Engineer: The target is a CENP-V/GFA domain-containing protein: MLTGGCLCGKVRYRISAAPVGSTVCHCVDCRRASGAPFVGWISVPWSAFRLVAGATKARASSPGVERAFCADCGTPLTYRHAAFADEIDVATGTLDRPDDAPPDSHTWTSQKLAWVQLADGLPQYPHALPEP

The starting design is an 82-residue minibinder: GAAYLPFLIRELDKPEVRYYFAKIIEAGSREEKIALAREMAKKYGLSEEDLESFLDYIDKYPEFVNKLARRVRRLILRQRRQ

The two are predicted to dock like this:
């Protein structure tokens, strides 16, 4: 059971299944949507994700995408794509215990900020794909 | 013919389709990406009208590509363990 929420505390969520994936994304879109130099994401089954308090607003940042954030404080919380509606991505930094969901990889390291140095030994994918 | 993105999403369970997607994403030049996408269109009856917009979309929206590729990676790893 994972739990989390926004900065102001009004939005709360629960996740009743283990993540099917966990990554740190270095792409430009993730950086600009959050204002952070990179964003941790966990992917969980949609059926396991539940808002338990508060309200979110969503923006369609590109076709089929919804990026939801707290309606009151603006904390970015989730990413979901209509073509992959069986899953929702949750920002790792909004978990109550983010150390319980460590990443397994870095993606889009071709767009990683030059002053961010990675020393965690995790696989680094220049784009989104695994190496052959 | 059918459009690239709906086709890729629909046919991800086929290893050869995953192979084409991976090669297109990892190709080093736009010209190589175009050649691969044309080969894919001929093989699967896709519309070349959508080729440029498809390549522009995957270049413009890396988070979508990341989401698609994470699904593909899980399918490849699951297949290798069988």
């Amino acid at each position: 059971m994972l739990t989390g929420g926004c900065l102001c505390g009004k939005v709360r969520y629960r996740i009743s299944a283990a993540p099917v994936g966990s990554t740190v994304c270095h792409c430009v879109d993730c950086r600009r949507a959050s204002g952070a130099p990179f964003v941790g994401w966990i992917s969980v089954p949609w059926s396991a994700f539940r808002l338990v308090a508060g309200a979110t607003k969503a923006r369609a940042s590109s076709p089929g995408v919804e990026r939801a954030f707290c309606a009151d404080c603006g904390t970015p919380l989730t990413y979901r794509h209509a073509a992959f509606a069986d899953e929702i991505d949750v920002a790792t930094g909004t978990l109550d215990r983010p150390d319980d969901a460590p990443p397994d990889s870095h993606t889009w390291t071709s767009q990683k900020l030059a002053w961010v140095q990675l020393a965690d030994g995790l696989p680094q994918y220049p784009h989104a794909l695994p190496e052959p | 013919g059918a459009a690239y993105l709906p086709f890729l999403i629909r046919e991800l369970d086929k290893p050869e389709v995953r192979y084409y997607f991976a090669k297109i994403i990892e190709a080093g030049s736009r010209e190589e990406k175009i050649a691969l996408a044309r080969e894919m269109a001929k093989k699967y009856g896709l519309s070349e009208e959508d080729l440029e917009s498809f390549l522009d979309y995957i270049d413009k929206y890396p988070e979508f590509v990341n989401k698609l590729a994470r699904r593909v990676r899980r399918l490849i790893l699951r297949q290798r363990r069988q």

How does it sit?

Analyst: The structures and binding outcomes are all computed, and none has been checked by experiment. The binder's fifth helix makes most of the contacts. Its F64 and L68 rest against target F84, while its K67, R70, R71 and R74 form salt bridges with an acidic patch, target D86, E87 and D89. Binder Y57 and Y61 cover target P63, and the second helix leans on target L129. Each round starts from the best design so far, the template.

Engineer: What does I9F/E63I do?

Analyst: It ranks about level, so the template stays. In the first helix, F9 reaches target A83 as well as F84. Binder I63 loses the salt bridge to target R67 but still touches target C30 and Y79, hinting that the charge is dispensable.

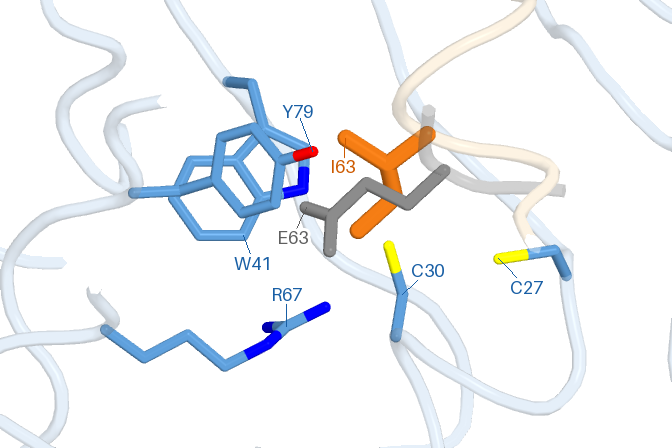
E63I near target C30, R67 and Y79, with the old side chain gray, the new one orange and target residues blue. The close-ups each come from a single predicted structure, whose polar contacts are dashed; the description keeps to bonds found in a majority of the models.

Engineer: And Y57W/P62G/F64W/L68V?

Analyst: That ranks far lower, with no reliable pose. The swaps alter the residues covering target P63, H81 and F84, and add a flexible glycine at the fifth helix's start. Any could be responsible.

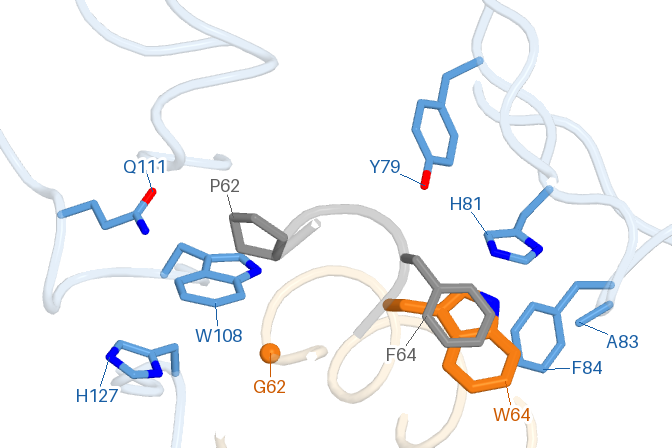
F64W and P62G with target H81, F84 and W108.

Engineer: What about Y61H/R73D?

Analyst: It is predicted to bind more weakly, and its placement is uncertain. The binder's loop residue Y61 lay against target S62 and P63, while R73 hydrogen-bonded to the backbone of target A128. A short, acidic aspartate probably cannot replace that arginine.

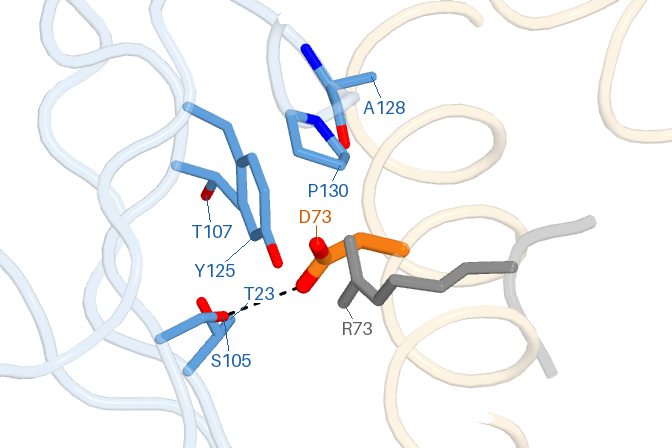
R73D beside target Y125, A128 and P130.

Engineer: How does F21K's relative, F21R, fare when combined as F21R/N66K?

Analyst: It ranks much lower and cannot be placed reliably. Binder F21 touched target L129, and N66 hydrogen-bonded to target T107 beside W108. Long, positive side chains may suit those uncharged partners poorly.

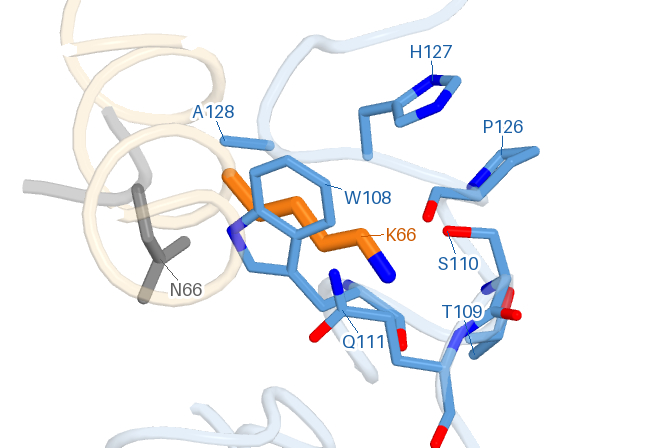
N66K laid onto the earlier design's pose, near target W108 and Q111.

Engineer: E63D/K67R keeps both charges. What happens?

Analyst: Predicted binding is far weaker, with no trustworthy pose. Binder E63 paired with target R67, and binder K67 with target E87 and D89. Since the charges are unchanged, reach or shape probably matters at one or both positions.

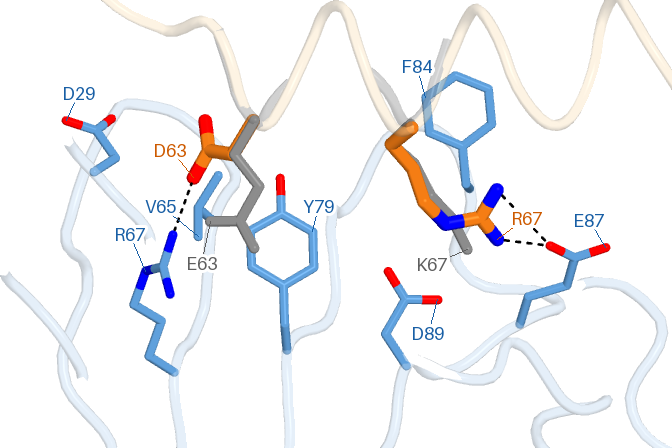
K67R and E63D among target R67, E87 and D89.

Engineer: And F64L/R73K?

Analyst: It ranks lower. Binder L64 keeps target H81 but loses target F84. Binder K73 gains a salt bridge to target D104, yet gives up target P130 and the backbone bond to target A128. Either loss could outweigh the new pairing.

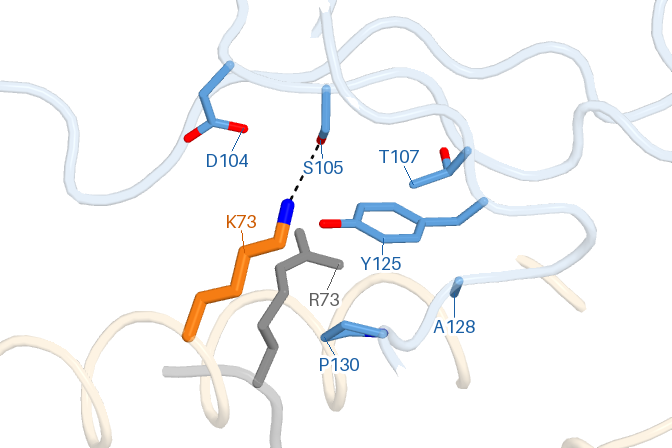
R73K with target D104, Y125 and A128.

Engineer: What comes of I25R/E26F/K60H/R73Y?

Analyst: It ranks far lower. Binder I25 and E26 had touched target L129, R73 had held the same target loop, and K60 had no consistent partner. Without a dependable pose, the cause stays open.

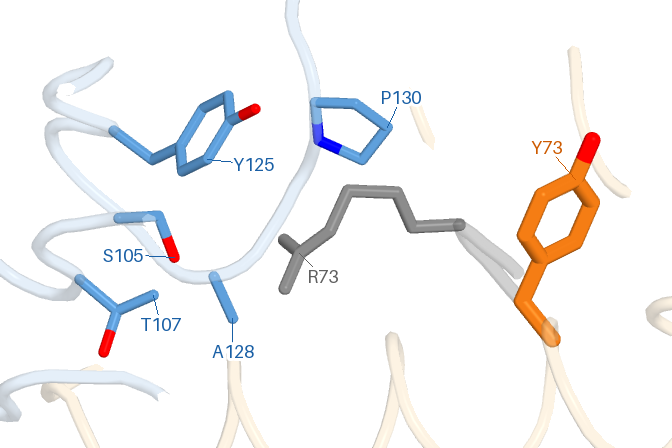
R73Y laid onto the earlier design's pose, near target Y125, A128 and P130.

Engineer: How about F21K/P62R?

Analyst: It is predicted to bind much more weakly, and its position is unresolved. Charge again replaces the ring that met target L129. Binder P62 only grazed target D29 and W108, but proline may help start the fifth helix.

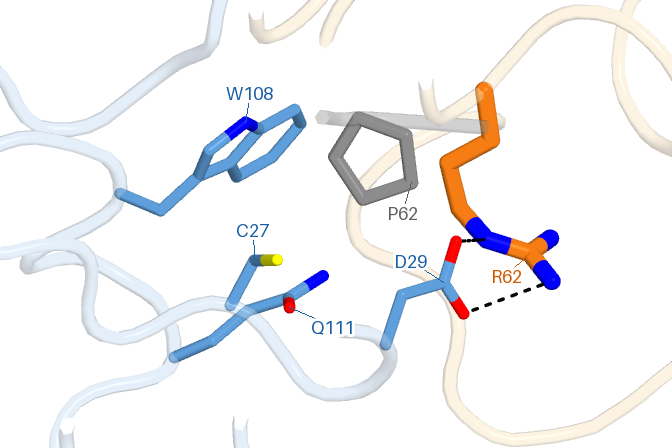
P62R near target C27, D29 and W108.

Engineer: What does E26S/Y57L give?

Analyst: It ranks far higher and becomes the template. Binder S26 lets go of target L129, and L57, in the fourth helix, loses tyrosine's hydrogen bond to the backbone of target P63. Elsewhere, binder L5 meets target A83 and binder A22 meets target E131. Removing an acid near E131 might help, but the contacts don't explain so large a gain.

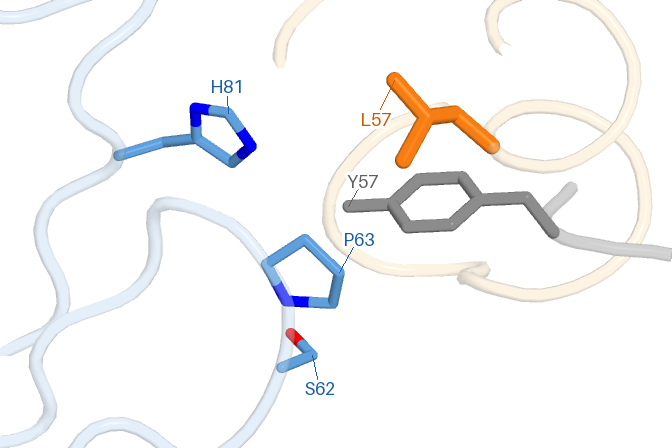
Y57L beside target S62, P63 and H81.

Engineer: And F64K/R80E on that template?

Analyst: It ranks much lower, with no credible pose. Lysine puts a charge where binder F64 met target H81 and F84, plausibly spoiling aromatic packing. Glutamate also cannot donate the hydrogen bond that binder R80 made to the backbone of target P132.

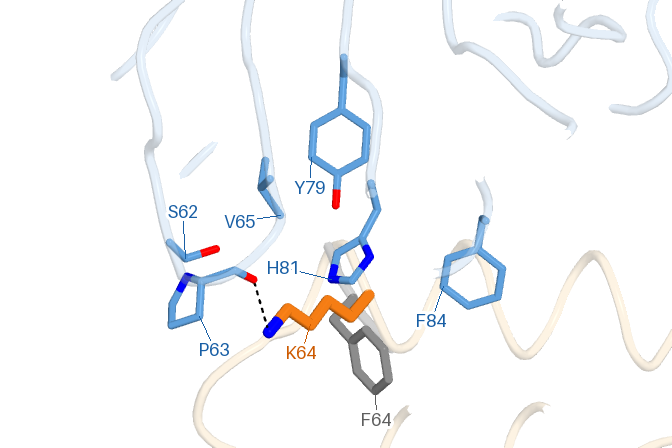
F64K among target Y79, H81 and F84.

Engineer: What about P6F/R70N?

Analyst: Binding is predicted to be far weaker. Binder R70 hydrogen-bonded to target T23 and S43, whereas N70 merely brushes target T107 and A128. Binder position 6 has no lasting contact either way, but the pose shifts and the first helix loses its hold on target A83 and F84.

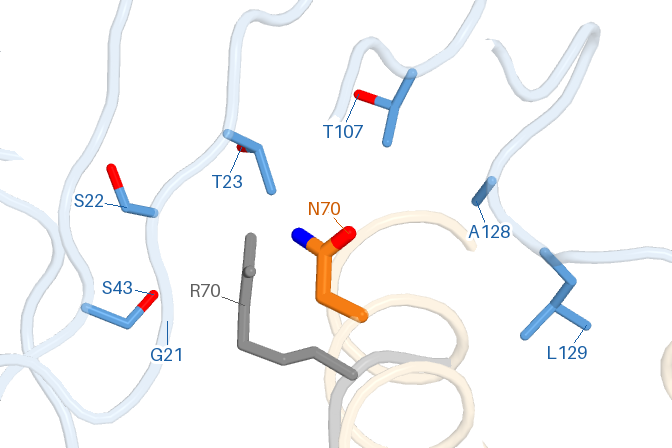
R70N with target T23, S43, T107 and A128.

Engineer: And P6F/E63M?

Analyst: That ranks lower. Binder M63 trades the salt bridge with target R67 for contact with target W41. Binder F6 again finds no partner, and the contacts with target A83 and E131 disappear. Both rounds containing P6F lose ground, so the proline may help shape the first helix.

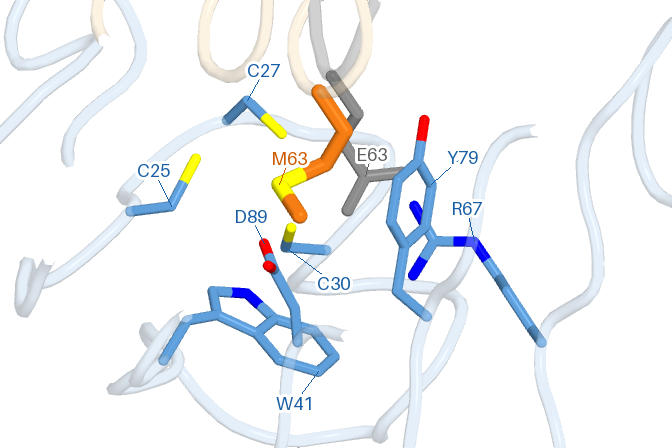
E63M near target C30, W41, R67 and Y79.

Engineer: How does K23R/I25L/E63M/R70N do?

Analyst: It is predicted to bind more tightly, and all four swaps enter the template. Binder M63 lies against target C30, W41 and Y79, a largely nonpolar group that should suit methionine, and removes an acid from beside target D29. Binder N70 loses arginine's hydrogen bonds but touches target L129. In the second helix, R23 now skims target E131, and L25 target H127 and A128. E63M and R70N are evidently acceptable in this company, though no single swap can take the credit.

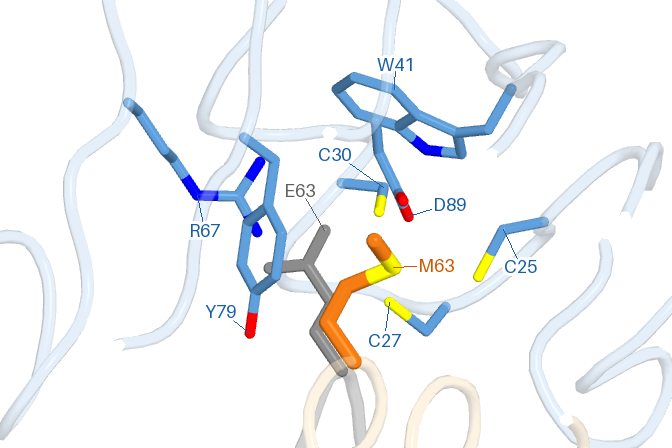
E63M among target C30, W41 and Y79.

Engineer: What happens with Y44L/L57Y?

Analyst: It ranks higher, and both swaps carry forward. The restored Y57 rests on target P63 and hydrogen-bonds to its backbone and to target H81, where leucine had no stable contact. Binder I9 also settles against target A83 and F84. Position 44, in the third helix, stays off the interface. Tyrosine's bonds are a plausible reason, which suggests the earlier gain owed more to E26S, but neither is isolated.

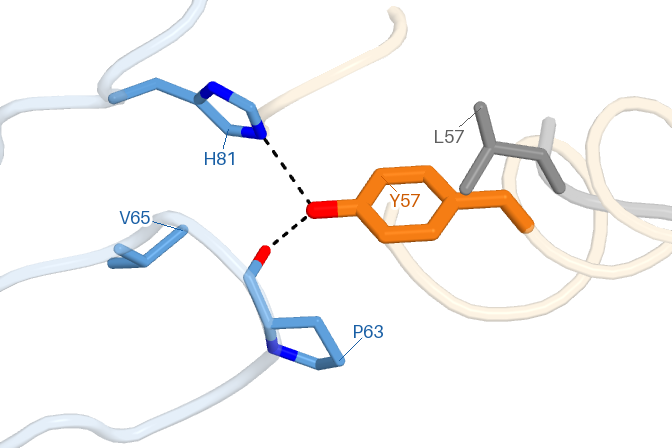
L57Y with target P63, V65 and H81.

Engineer: And A22G/L68F?

Analyst: It ranks far lower. Binder G22 keeps little of alanine's contact with target E131, while F68 meets target F84 as leucine did. Those small differences hardly explain the drop. Glycine may loosen the second helix, or the larger ring may crowd its neighbors.

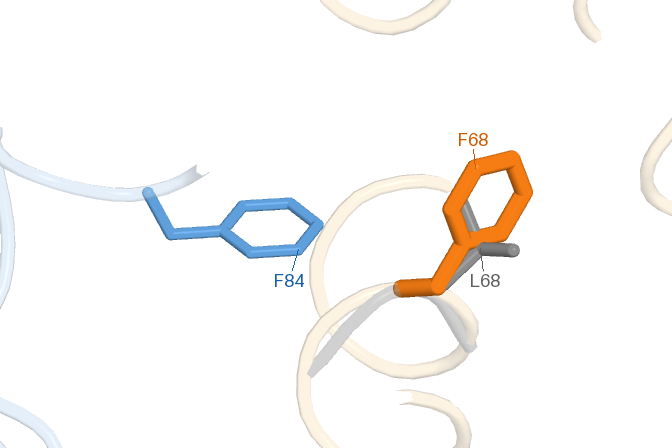
L68F beside target F84.

Engineer: What about Y57H/F64W/L68M/R71K?

Analyst: It is predicted to bind far more weakly. Binder H57 loses the bonds to target P63 and H81, and K71 loses arginine's salt bridges to target D86 and E87. Binder W64 and M68 keep their partners, so the lost polar contacts are likelier causes, although binder I9 also comes away.

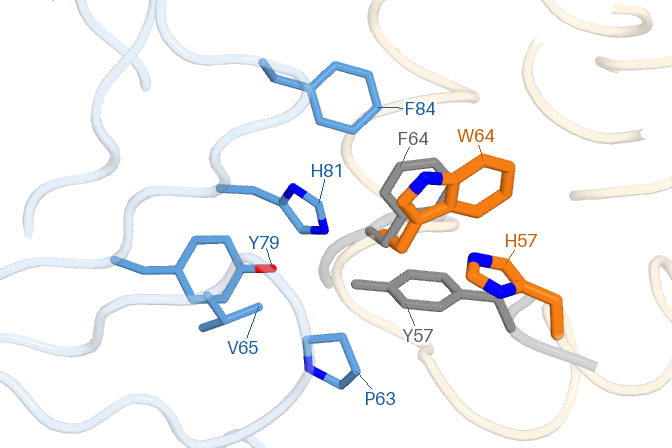
F64W and Y57H near target P63, H81 and F84.

Engineer: How does Y61D/N66D/A69G/R71H fare?

Analyst: It ranks lower, and the pose moves. Binder D61 leaves target S62 and P63 and hydrogen-bonds to target Y79, but sits near the like charge of target D29. Binder D66 adds a bond to target T107, G69 scarcely reaches target L129, and H71 replaces salt bridges with a hydrogen bond to target E87. The new bonds apparently fail to compensate.

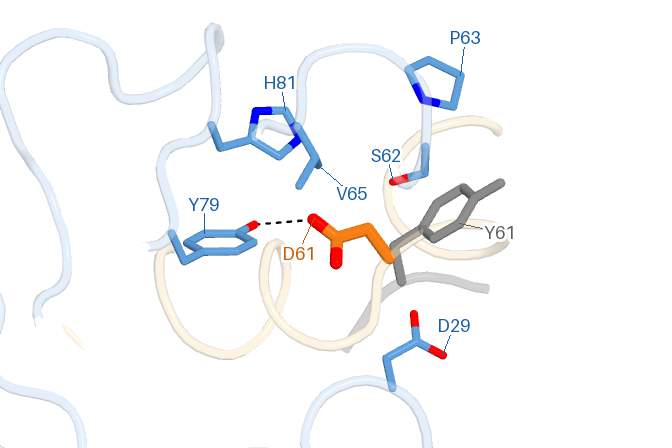
Y61D with target D29, P63 and Y79.

Engineer: And K67H/R73E?

Analyst: Predicted binding is much weaker. Binder H67 hydrogen-bonds to target D89 but lacks lysine's salt bridges to target E87 and D89. Binder E73 loses arginine's hold on target L129, P130 and P132. Both swaps remove positive charge facing an acidic surface, which probably contributes.

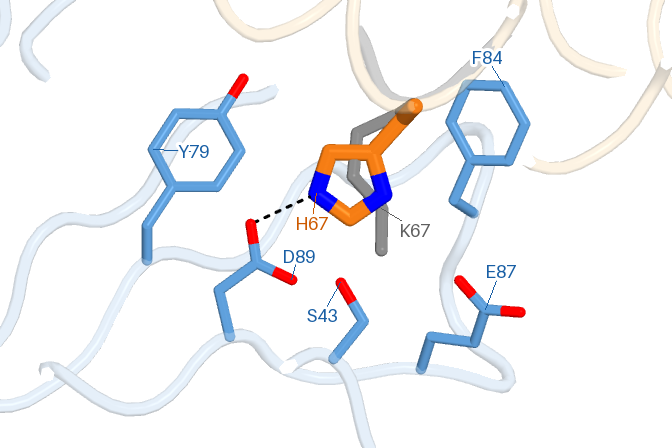
K67H among target F84, E87 and D89.

Engineer: Which design comes out best overall?

Analyst: The one carrying K23R/I25L/E26S/Y44L/E63M/R70N, with Y57 restored. It ranks far higher than the start, and its interface is predicted with confidence: GAAYLPFLIRELDKPEVRYYFARILSAGSREEKIALAREMAKKLGLSEEDLESFLDYIDKYPMFVNKLANRVRRLILRQRRQ

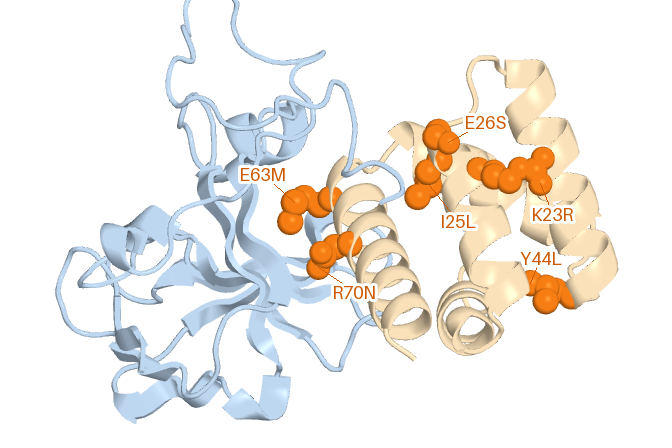
The final complex, with the target pale blue, the binder pale orange and side chains that differ from the start as orange spheres.

Engineer: So what does this target want from a binder?

Analyst: The predictions favor a helix that combines nonpolar packing with well-placed positive charges. Binder F64 and L68 cover target F84, and M63 fits against target C30, W41 and Y79. Binder K67, R71 and R74 pair with the patch formed by target D86, E87 and D89. Arginine at binder position 73 holds the backbone of the target's terminal loop, and tyrosines at 57 and 61 cover target P63.

They disfavor designs that put charges at binder positions 21 or 64, replace R73, introduce glycine into helices or carry P6F. Even conservative swaps at 67 and 71 appear only in lower-ranking designs. Because every round combines swaps, these preferences are inferences about individual positions.